# Fitting an antibody to a PqqD family protein

How can one antibody surface accommodate acidic side chains, aromatic rings and exposed backbone, all close together? Polar groups need partners to replace the water they lose on binding, while nonpolar groups need a close fit. This site on a Bacteroidales PqqD family protein, possibly one domain of a longer chain, poses both demands.

Target sequence: MRIKEGFKMRTLGNEFIIVGEGLAQVNFNKMISLNHTAAYLWQEVFGKEFTNADLVKLLLDKYEVTEEVATADVDNLVKKWIEAGLVEE

Starting antibody Fv, heavy and light variable domains: VH: EVQLVESGGGLVQPGGSLRLSCAASGFTFSSYNMHWVRQSPGKGLEWVARIKPRRGTTRYADSVKGRFTISADTSKNTAYLQMNSLRAEDTAIYYCSREYNGYEPTLDYWGQGTLVTVSS VL: DIQMTQSPILLSASVGDRVTITCRASQDILPFLAWYQQRTNGSPRLLIYSAYDLQSGVPSRFSGSRSGTDFTLTISSLQPEDEADYYCQQYYSLPWTFGAGTKVEIK

Modelled complex:
Amino acid sequence: MRIKEGFKMRTLGNEFIIVGEGLAQVNFNKMISLNHTAAYLWQEVFGKEFTNADLVKLLLDKYEVTEEVATADVDNLVKKWIEAGLVEE
Amino acid sequence: EVQLVESGGGLVQPGGSLRLSCAASGFTFSSYNMHWVRQSPGKGLEWVARIKPRRGTTRYADSVKGRFTISADTSKNTAYLQMNSLRAEDTAIYYCSREYNGYEPTLDYWGQGTLVTVSS
Amino acid sequence: DIQMTQSPILLSASVGDRVTITCRASQDILPFLAWYQQRTNGSPRLLIYSAYDLQSGVPSRFSGSRSGTDFTLTISSLQPEDEADYYCQQYYSLPWTFGAGTKVEIK
């Protein structure tokens, strides 16, 4: 999967938000907030093809978390990104 | 109380070897990543190596890769730094430090440091 | 490697002064920045993590902030025990890198 073109991550105060620009702005009128970990994953995979396993590997290298926790967190995050229309499958 | 105590520093000639130890207490050792960070007048604070005891993986700074080996003995609650082919630029105070286990991998506890002097 | 440019190198101030120390990252590190204090003959002590968050046991006169790649440590009212060296450190990616440090002296 890949993040769709036209989405940008921006800072709003101490939070990270995803906004649509250009054509994506026309079709996307929601503000999606990201915590620090989700912002990290977004920044690492933006402009690349990736899988859930790629995101899990990024978490396991950066943090000391179990594979079970990382997998569950990635599954939930990717589901939210798909539901919000942020990624191409 | 979390405590980290380094030992094994000393004076060594260029090309020599030393093994540093970091004895840990007050926490579940195998649940935390351990780091070595060194401090010198010329380079300031410099990250050296990380070990993830649970996963068994290691990472190294380019300046020490191939010469230094980080390891851990979870039965002794001790991390080690084997330093081979030592050079003058390796002269520093060596700290061991604990990485917080979770989504904030900061160096939350540091030992007192052990001095390594590499001089001919 | 991510470079951390810290300023000033030396800061001399009086007890009660507000002091600020700045650190700039060579690339976007999000809020993955920590601040450390090191007193004379001491080891580093974590003060701030996630750019903003105070470590347990650290006095509330310490605070951190971020604007893009620029980070600031503030001591709202300098105390005698705050005489130390201060370092920023990025933990976005390995190798983790530190600023060159700021020495804070009491006049």

All structures and binding effects here are computed, not measured. Residues are numbered sequentially along each chain, rather than by an antibody scheme. Each round is compared with the parent sequence, the best design up to that point.

## Round 1

Problem: What does heavy Y103D + light L30Y, in CDR-H3 and CDR-L1, do?

Solution: Predicted binding is greatly reduced, and the complex cannot be modelled reliably. In the parent, heavy Tyr103 lies against target Thr37, Tyr63 and Val65 and hydrogen-bonds to Asp73, while light Leu30 nestles among target Phe16, Ala39, Tyr40 and Gln43. Aspartate might repel Asp73, or tyrosine might crowd the leucine's site.

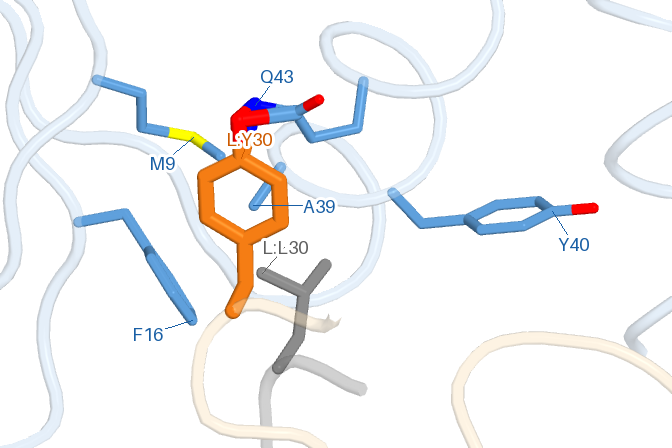
Light L30Y near target Phe16, Ala39, Tyr40 and Gln43, with old side chains gray, new ones orange and target residues blue. Throughout, dashed lines are the polar contacts of just the one model drawn; a bond that most other predictions lack is treated as absent in the text.

## Round 2

Problem: How does light P31V + Y52K, in CDR-L1 and CDR-L2, fare?

Solution: It scores far above the parent sequence and replaces it. Valine keeps proline's contacts with target Phe16 and His36, and lysine keeps tyrosine's contact and hydrogen bond with target Asn14. Light Arg66, in the framework, leaves target Phe16. Valine may fit the rings better, but these similar contacts do not explain the gain.

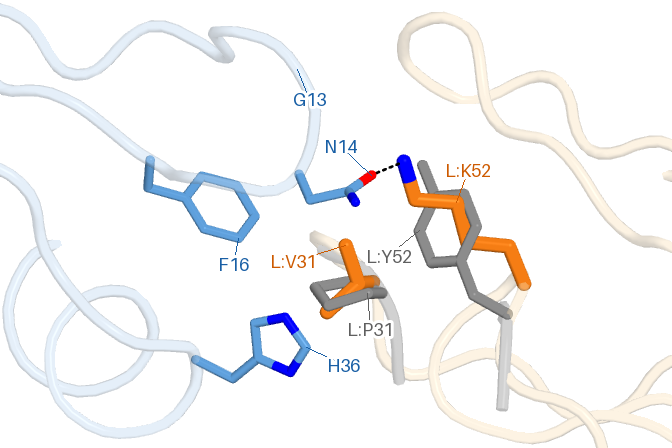
Light P31V + Y52K beside target Asn14, Phe16 and His36.

## Round 3

Problem: What follows from reversing charges in CDR-H3 and CDR-L2 with heavy E104R + light K52D?

Solution: The variant ranks much worse. Heavy Glu104 hydrogen-bonds to target His36 and light Lys52 to target Asn14, but neither replacement holds a lasting contact. Heavy Arg50 also loses its salt bridge to target Asp61, and other contacts slip in both chains, suggesting a wider disturbance.

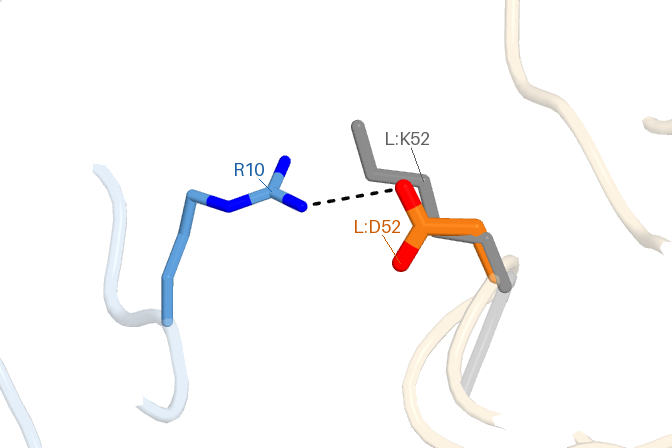
Light K52D with target Arg10, the old binder overlaid on the new pose.

## Round 4

Problem: What is the effect of heavy K52R + light Y92S, in CDR-H2 and CDR-L3?

Solution: Predicted binding is sharply reduced. Arginine retains lysine's hydrogen bonds to the backbone of target Leu60, Asp61 and Tyr63 and adds a salt bridge to Glu64, but heavy Arg50 and Arg59 lose theirs to Asp61. Serine preserves a backbone hydrogen bond to target Lys62 while giving up tyrosine's contacts with Tyr40, Gln43 and Glu44. Either loss could outweigh the new bridge.

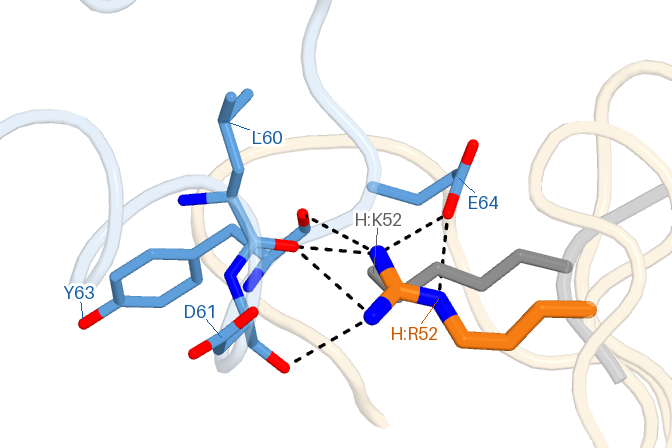
Heavy K52R among target Leu60, Asp61, Tyr63 and Glu64.

## Round 5

Problem: How does heavy G102T + light S50R, in CDR-H3 and CDR-L2, compare?

Solution: It scores far below the parent, with no dependable pose. Heavy Gly102 only grazes target Tyr63, and light Ser50 only grazes target His36. Larger side chains may not fit, though the contacts leave the cause open.

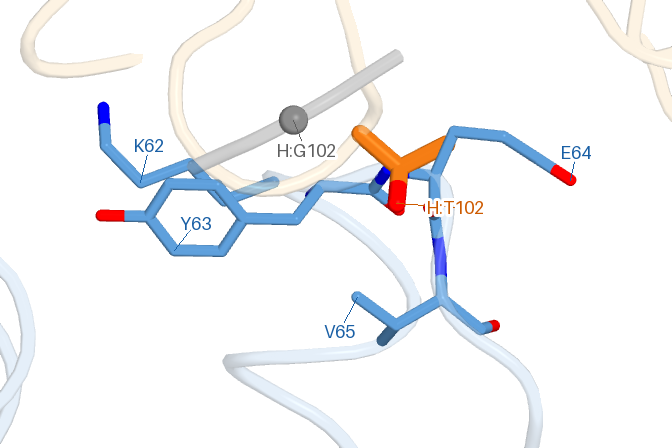
Heavy G102T near target Lys62, Tyr63, Glu64 and Val65, the variant overlaid on the earlier design's pose.

## Round 6

Problem: What happens with heavy S31W + light Y92Q, in CDR-H1 and CDR-L3?

Solution: This pair ranks far worse. Tryptophan, like serine, merely brushes target Glu64. Glutamine keeps tyrosine's hydrogen bonds to target Gln43, Glu44 and Lys62, but of the packing against Tyr40, Gln43 and Glu44, only that with Tyr40 survives. Heavy Glu104 also releases target His36. Together with round 4, this suggests that the ring's broad surface matters.

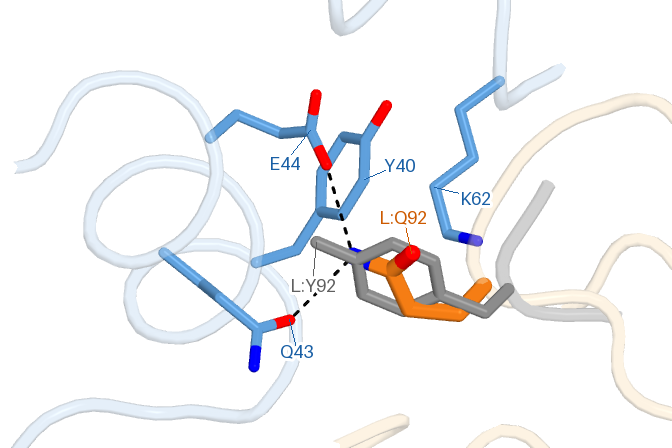
Light Y92Q beside target Tyr40, Gln43, Glu44 and Lys62.

## Round 7

Problem: Where does heavy G102P + light K52Y, in CDR-H3 and CDR-L2, rank?

Solution: Predicted binding is essentially unchanged, so the parent stays. Proline skims target Glu64 and Val65, where glycine skims Tyr63. Tyrosine touches target Asn14 without lysine's hydrogen bond, and heavy Glu104 loses its bond to target His36. Unless the effects cancel, neither bond seems essential.

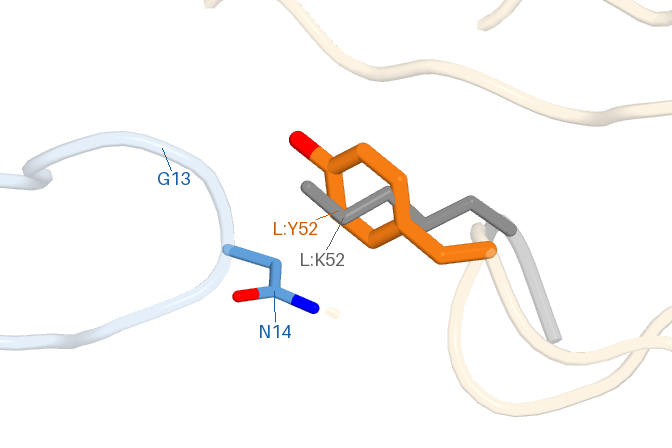
Light K52Y next to target Gly13 and Asn14.

## Round 8

Problem: What does heavy R54Y + R55V do in CDR-H2?

Solution: The design scores well below the parent, a large drop. Heavy Arg54 forms a salt bridge with target Glu64 and heavy Arg55 rests against target Leu60; neither replacement stays in contact. Heavy Lys52 also leaves target Asp61. This acidic stretch probably favors long, positive side chains.

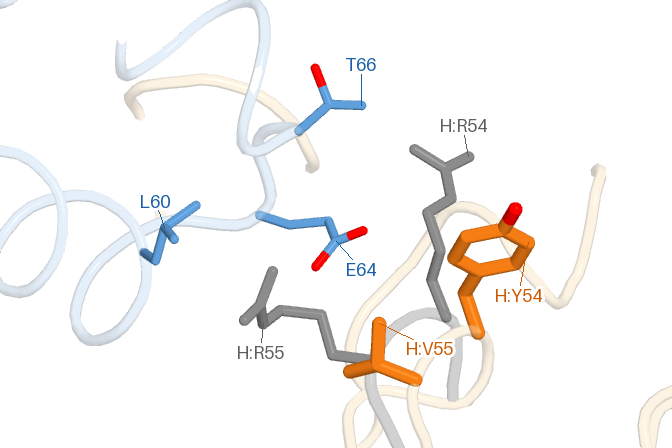
Heavy R54Y + R55V near target Leu60, Glu64 and Thr66.

## Round 9

Problem: How does heavy N33Y + light Y91W, in CDR-H1 and CDR-L3, perform?

Solution: Predicted binding is reduced. Tyrosine adds a hydrogen bond to asparagine's contact with target Glu64, which also gains a backbone bond from heavy Gly102. Tryptophan keeps the backbone bond to target Lys62 and now leans on that residue. However, heavy Lys52 loses its hold on target Asp61 and Tyr63, so the added bulk may distort the fit.

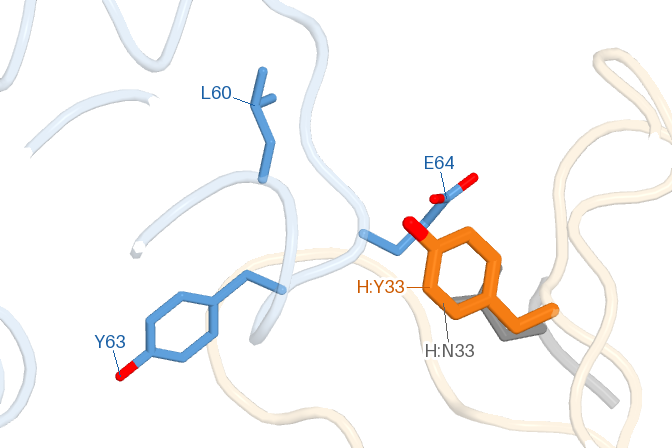
Heavy N33Y near target Leu60, Tyr63 and Glu64.

## Round 10

Problem: What does heavy K52M do alone in CDR-H2?

Solution: It ranks level with the parent, which is retained. Methionine cannot make lysine's hydrogen bonds to the backbone of target Leu60, Asp61 and Tyr63 and only brushes them, while heavy Arg54 settles against target Glu64. Those bonds may barely repay the cost of stripping water from lysine's charge. Their loss alone is therefore unlikely to explain rounds 8 and 9.

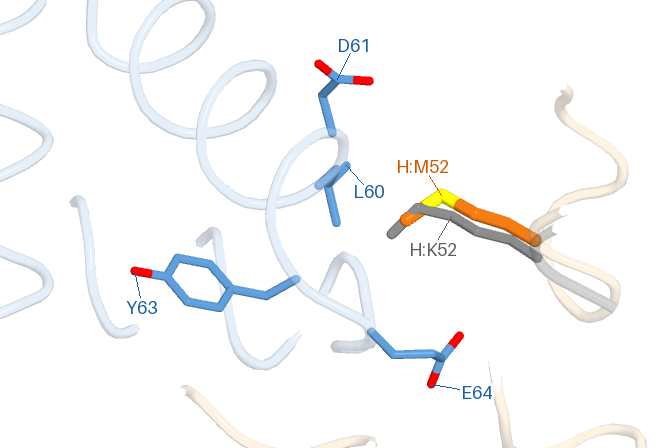
Heavy K52M among target Leu60, Asp61, Tyr63 and Glu64.

## Round 11

Problem: What results from heavy N101G in CDR-H3?

Solution: Predicted binding is improved, and this becomes the parent sequence. Asparagine's contact with target Glu64 dwindles to a graze, and heavy Glu104 releases target His36. In exchange, heavy Gly102 makes a backbone-to-backbone hydrogen bond with Glu64, and heavy Tyr103 reaches target Leu59. Removing the side chain apparently lets the loop settle closer.

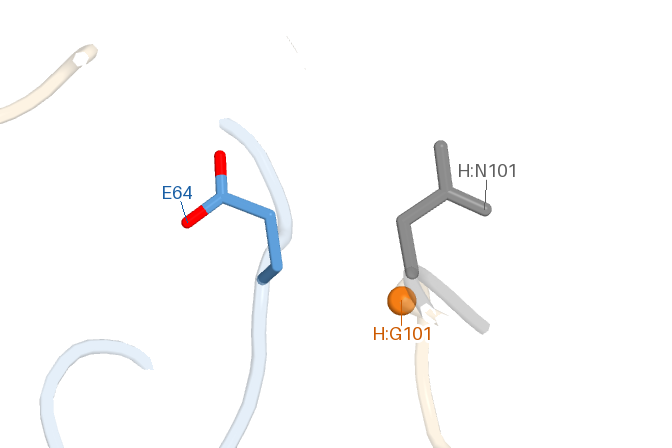
Heavy N101G beside target Glu64.

## Round 12

Problem: How does heavy G101K + light F32M, in CDR-H3 and CDR-L1, fare?

Solution: It ranks much worse. Lysine presses against target Glu64 and heavy Glu104 regains target His36, but round 11's new contacts vanish, as does heavy Asn33's with Glu64. Methionine keeps phenylalanine's contacts with target Tyr40 and Lys62 but misses His36. A displaced loop, a missing ring or both could be responsible.

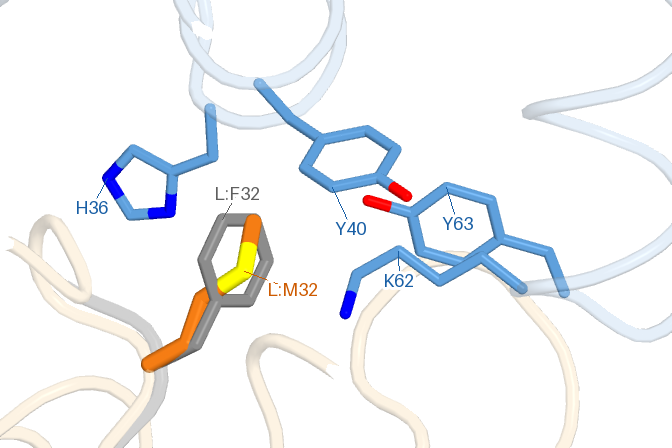
Light F32M among target His36, Tyr40, Lys62 and Tyr63.

## Round 13

Problem: What comes of heavy K52F + light L30Y, in CDR-H2 and CDR-L1?

Solution: The variant scores far below the parent and has no trustworthy pose. Phenylalanine cannot supply lysine's hydrogen bonds to the target backbone, though round 10 tolerates their loss. Light L30Y again accompanies a large drop, hinting that the site beside target Phe16 and Ala39 is too tight for tyrosine, but it is never tested alone.

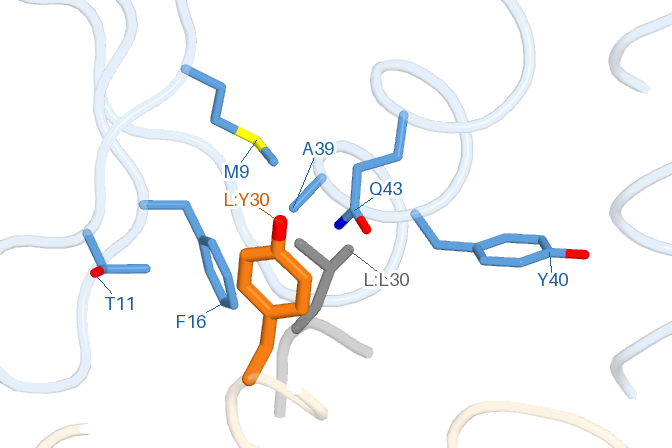
Light L30Y near target Met9, Phe16, Ala39, Tyr40 and Gln43.

## Round 14

Problem: What is the effect of heavy D108A + light K52Y, in CDR-H3 and CDR-L2?

Solution: The pair ranks better and is carried forward. Heavy position 108 has no persistent target contact with either residue, and light Tyr52 trades lysine's hydrogen bond to target Asn14 for packing against it. The contacts offer no clear explanation. Alanine might reshape the loop or ease repulsion from the acidic site, but its effect is not isolated.

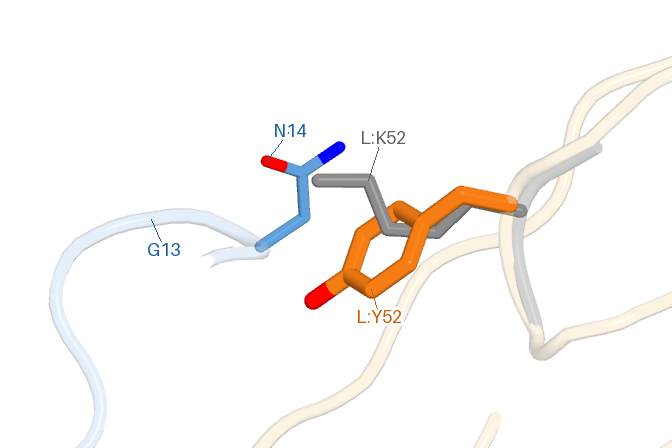
Light K52Y beside target Gly13 and Asn14.

## Round 15

Problem: How does light F32K + Y92F, in CDR-L1 and CDR-L3, compare?

Solution: Predicted binding is greatly reduced, and the pose becomes uncertain. Lysine puts a positive charge where light Phe32 sits among target His36, Tyr40 and Lys62, possibly repelling Lys62. Phenylalanine removes light Tyr92's hydroxyl from beside target Gln43 and Glu44, its hydrogen-bond partners. Either could be costly.

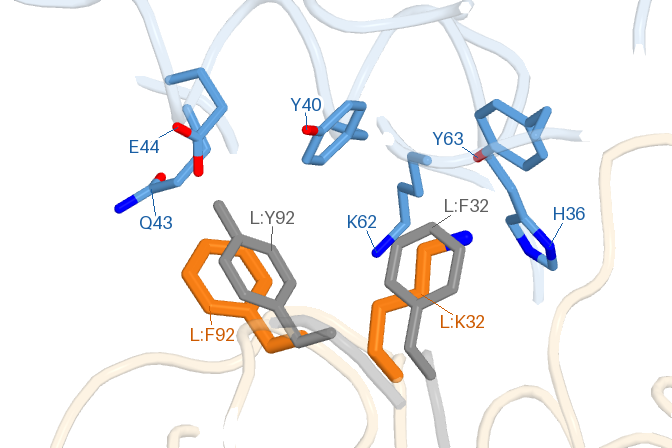
Light F32K + Y92F with target His36, Tyr40, Gln43, Glu44 and Lys62.

## Round 16

Problem: What happens with heavy N33K + E104L, in CDR-H1 and CDR-H3?

Solution: It scores far below the parent. Leucine, like glutamate, only skims target Tyr63. Heavy Lys33 abandons asparagine's contact with target Glu64 and hydrogen-bonds to the backbone of Asp61, Lys62 and Tyr63, while heavy Lys52 loses Asp61 and Tyr63. The neighboring lysines may compete for the same carbonyls.

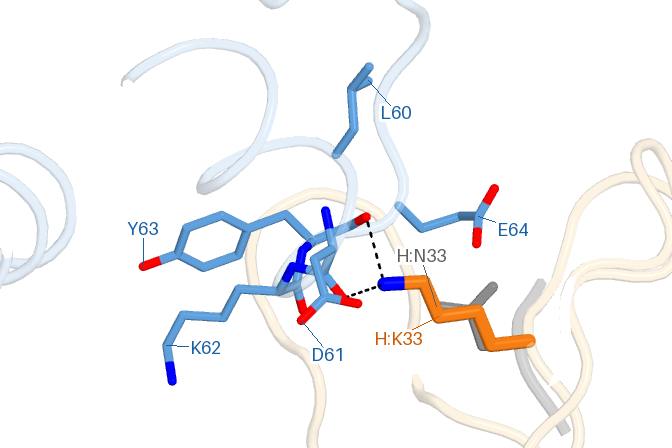
Heavy N33K near target Asp61, Lys62, Tyr63 and Glu64.

## Round 17

Problem: What does heavy S31R do in CDR-H1?

Solution: Predicted binding is about the same, and the parent stands. Arginine, like serine, just grazes target Glu64 and forms no salt bridge. A nearby opposite charge seems to offer little without suitable geometry.

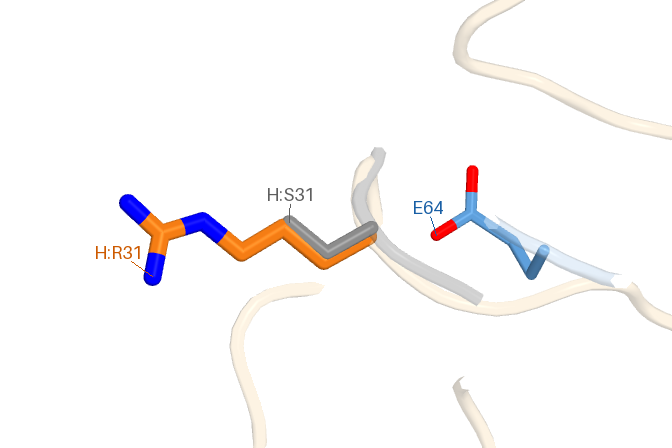
Heavy S31R near target Glu64.

## What this target wants

The best design, from round 14, ranks far better than the start and has a confidently predicted interface. It carries heavy N101G + D108A and light P31V, with light position 52 back to tyrosine.

Final sequence: VH: EVQLVESGGGLVQPGGSLRLSCAASGFTFSSYNMHWVRQSPGKGLEWVARIKPRRGTTRYADSVKGRFTISADTSKNTAYLQMNSLRAEDTAIYYCSREYGGYEPTLAYWGQGTLVTVSS VL: DIQMTQSPILLSASVGDRVTITCRASQDILVFLAWYQQRTNGSPRLLIYSAYDLQSGVPSRFSGSRSGTDFTLTISSLQPEDEADYYCQQYYSLPWTFGAGTKVEIK

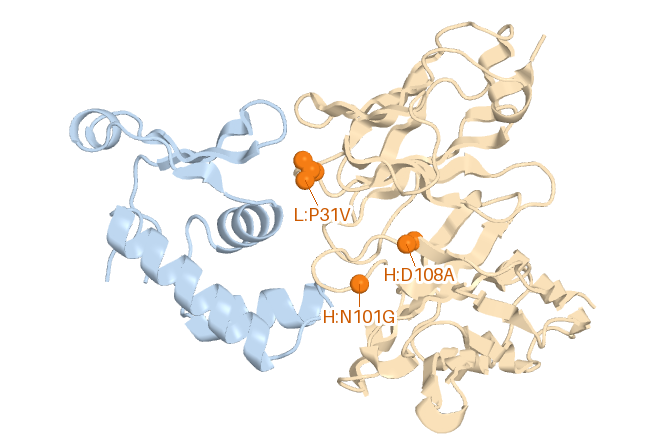
The final complex, with the target pale blue, the binder pale orange and side chains that differ from the start as orange spheres.

The predictions favor positive side chains facing the target's acidic loop region: heavy Arg50 and Arg59 at Asp61, and heavy Arg54 at Glu64, with heavy Arg55 against Leu60. Heavy position 52 accepts lysine or methionine. Glycine at heavy 101 appears to help the loop meet the target backbone and seat heavy Tyr103 among target Thr37, Leu59, Tyr63 and Val65, bonded to Asp73.

On the light chain, they favor aliphatic Leu30 and Val31 against target Phe16, aromatic Phe32 between target His36 and Tyr40, and Tyr92, with both ring and hydroxyl, beside target Gln43 and Glu44.

The predictions disfavor extra bulk at light 30 or heavy 33, removing the CDR-H2 arginines, and replacing the contacting rings with charged or smaller side chains. These warnings come from paired mutations, so each is an inference. Added contacts can also displace existing ones, so judge each mutation by the whole interface.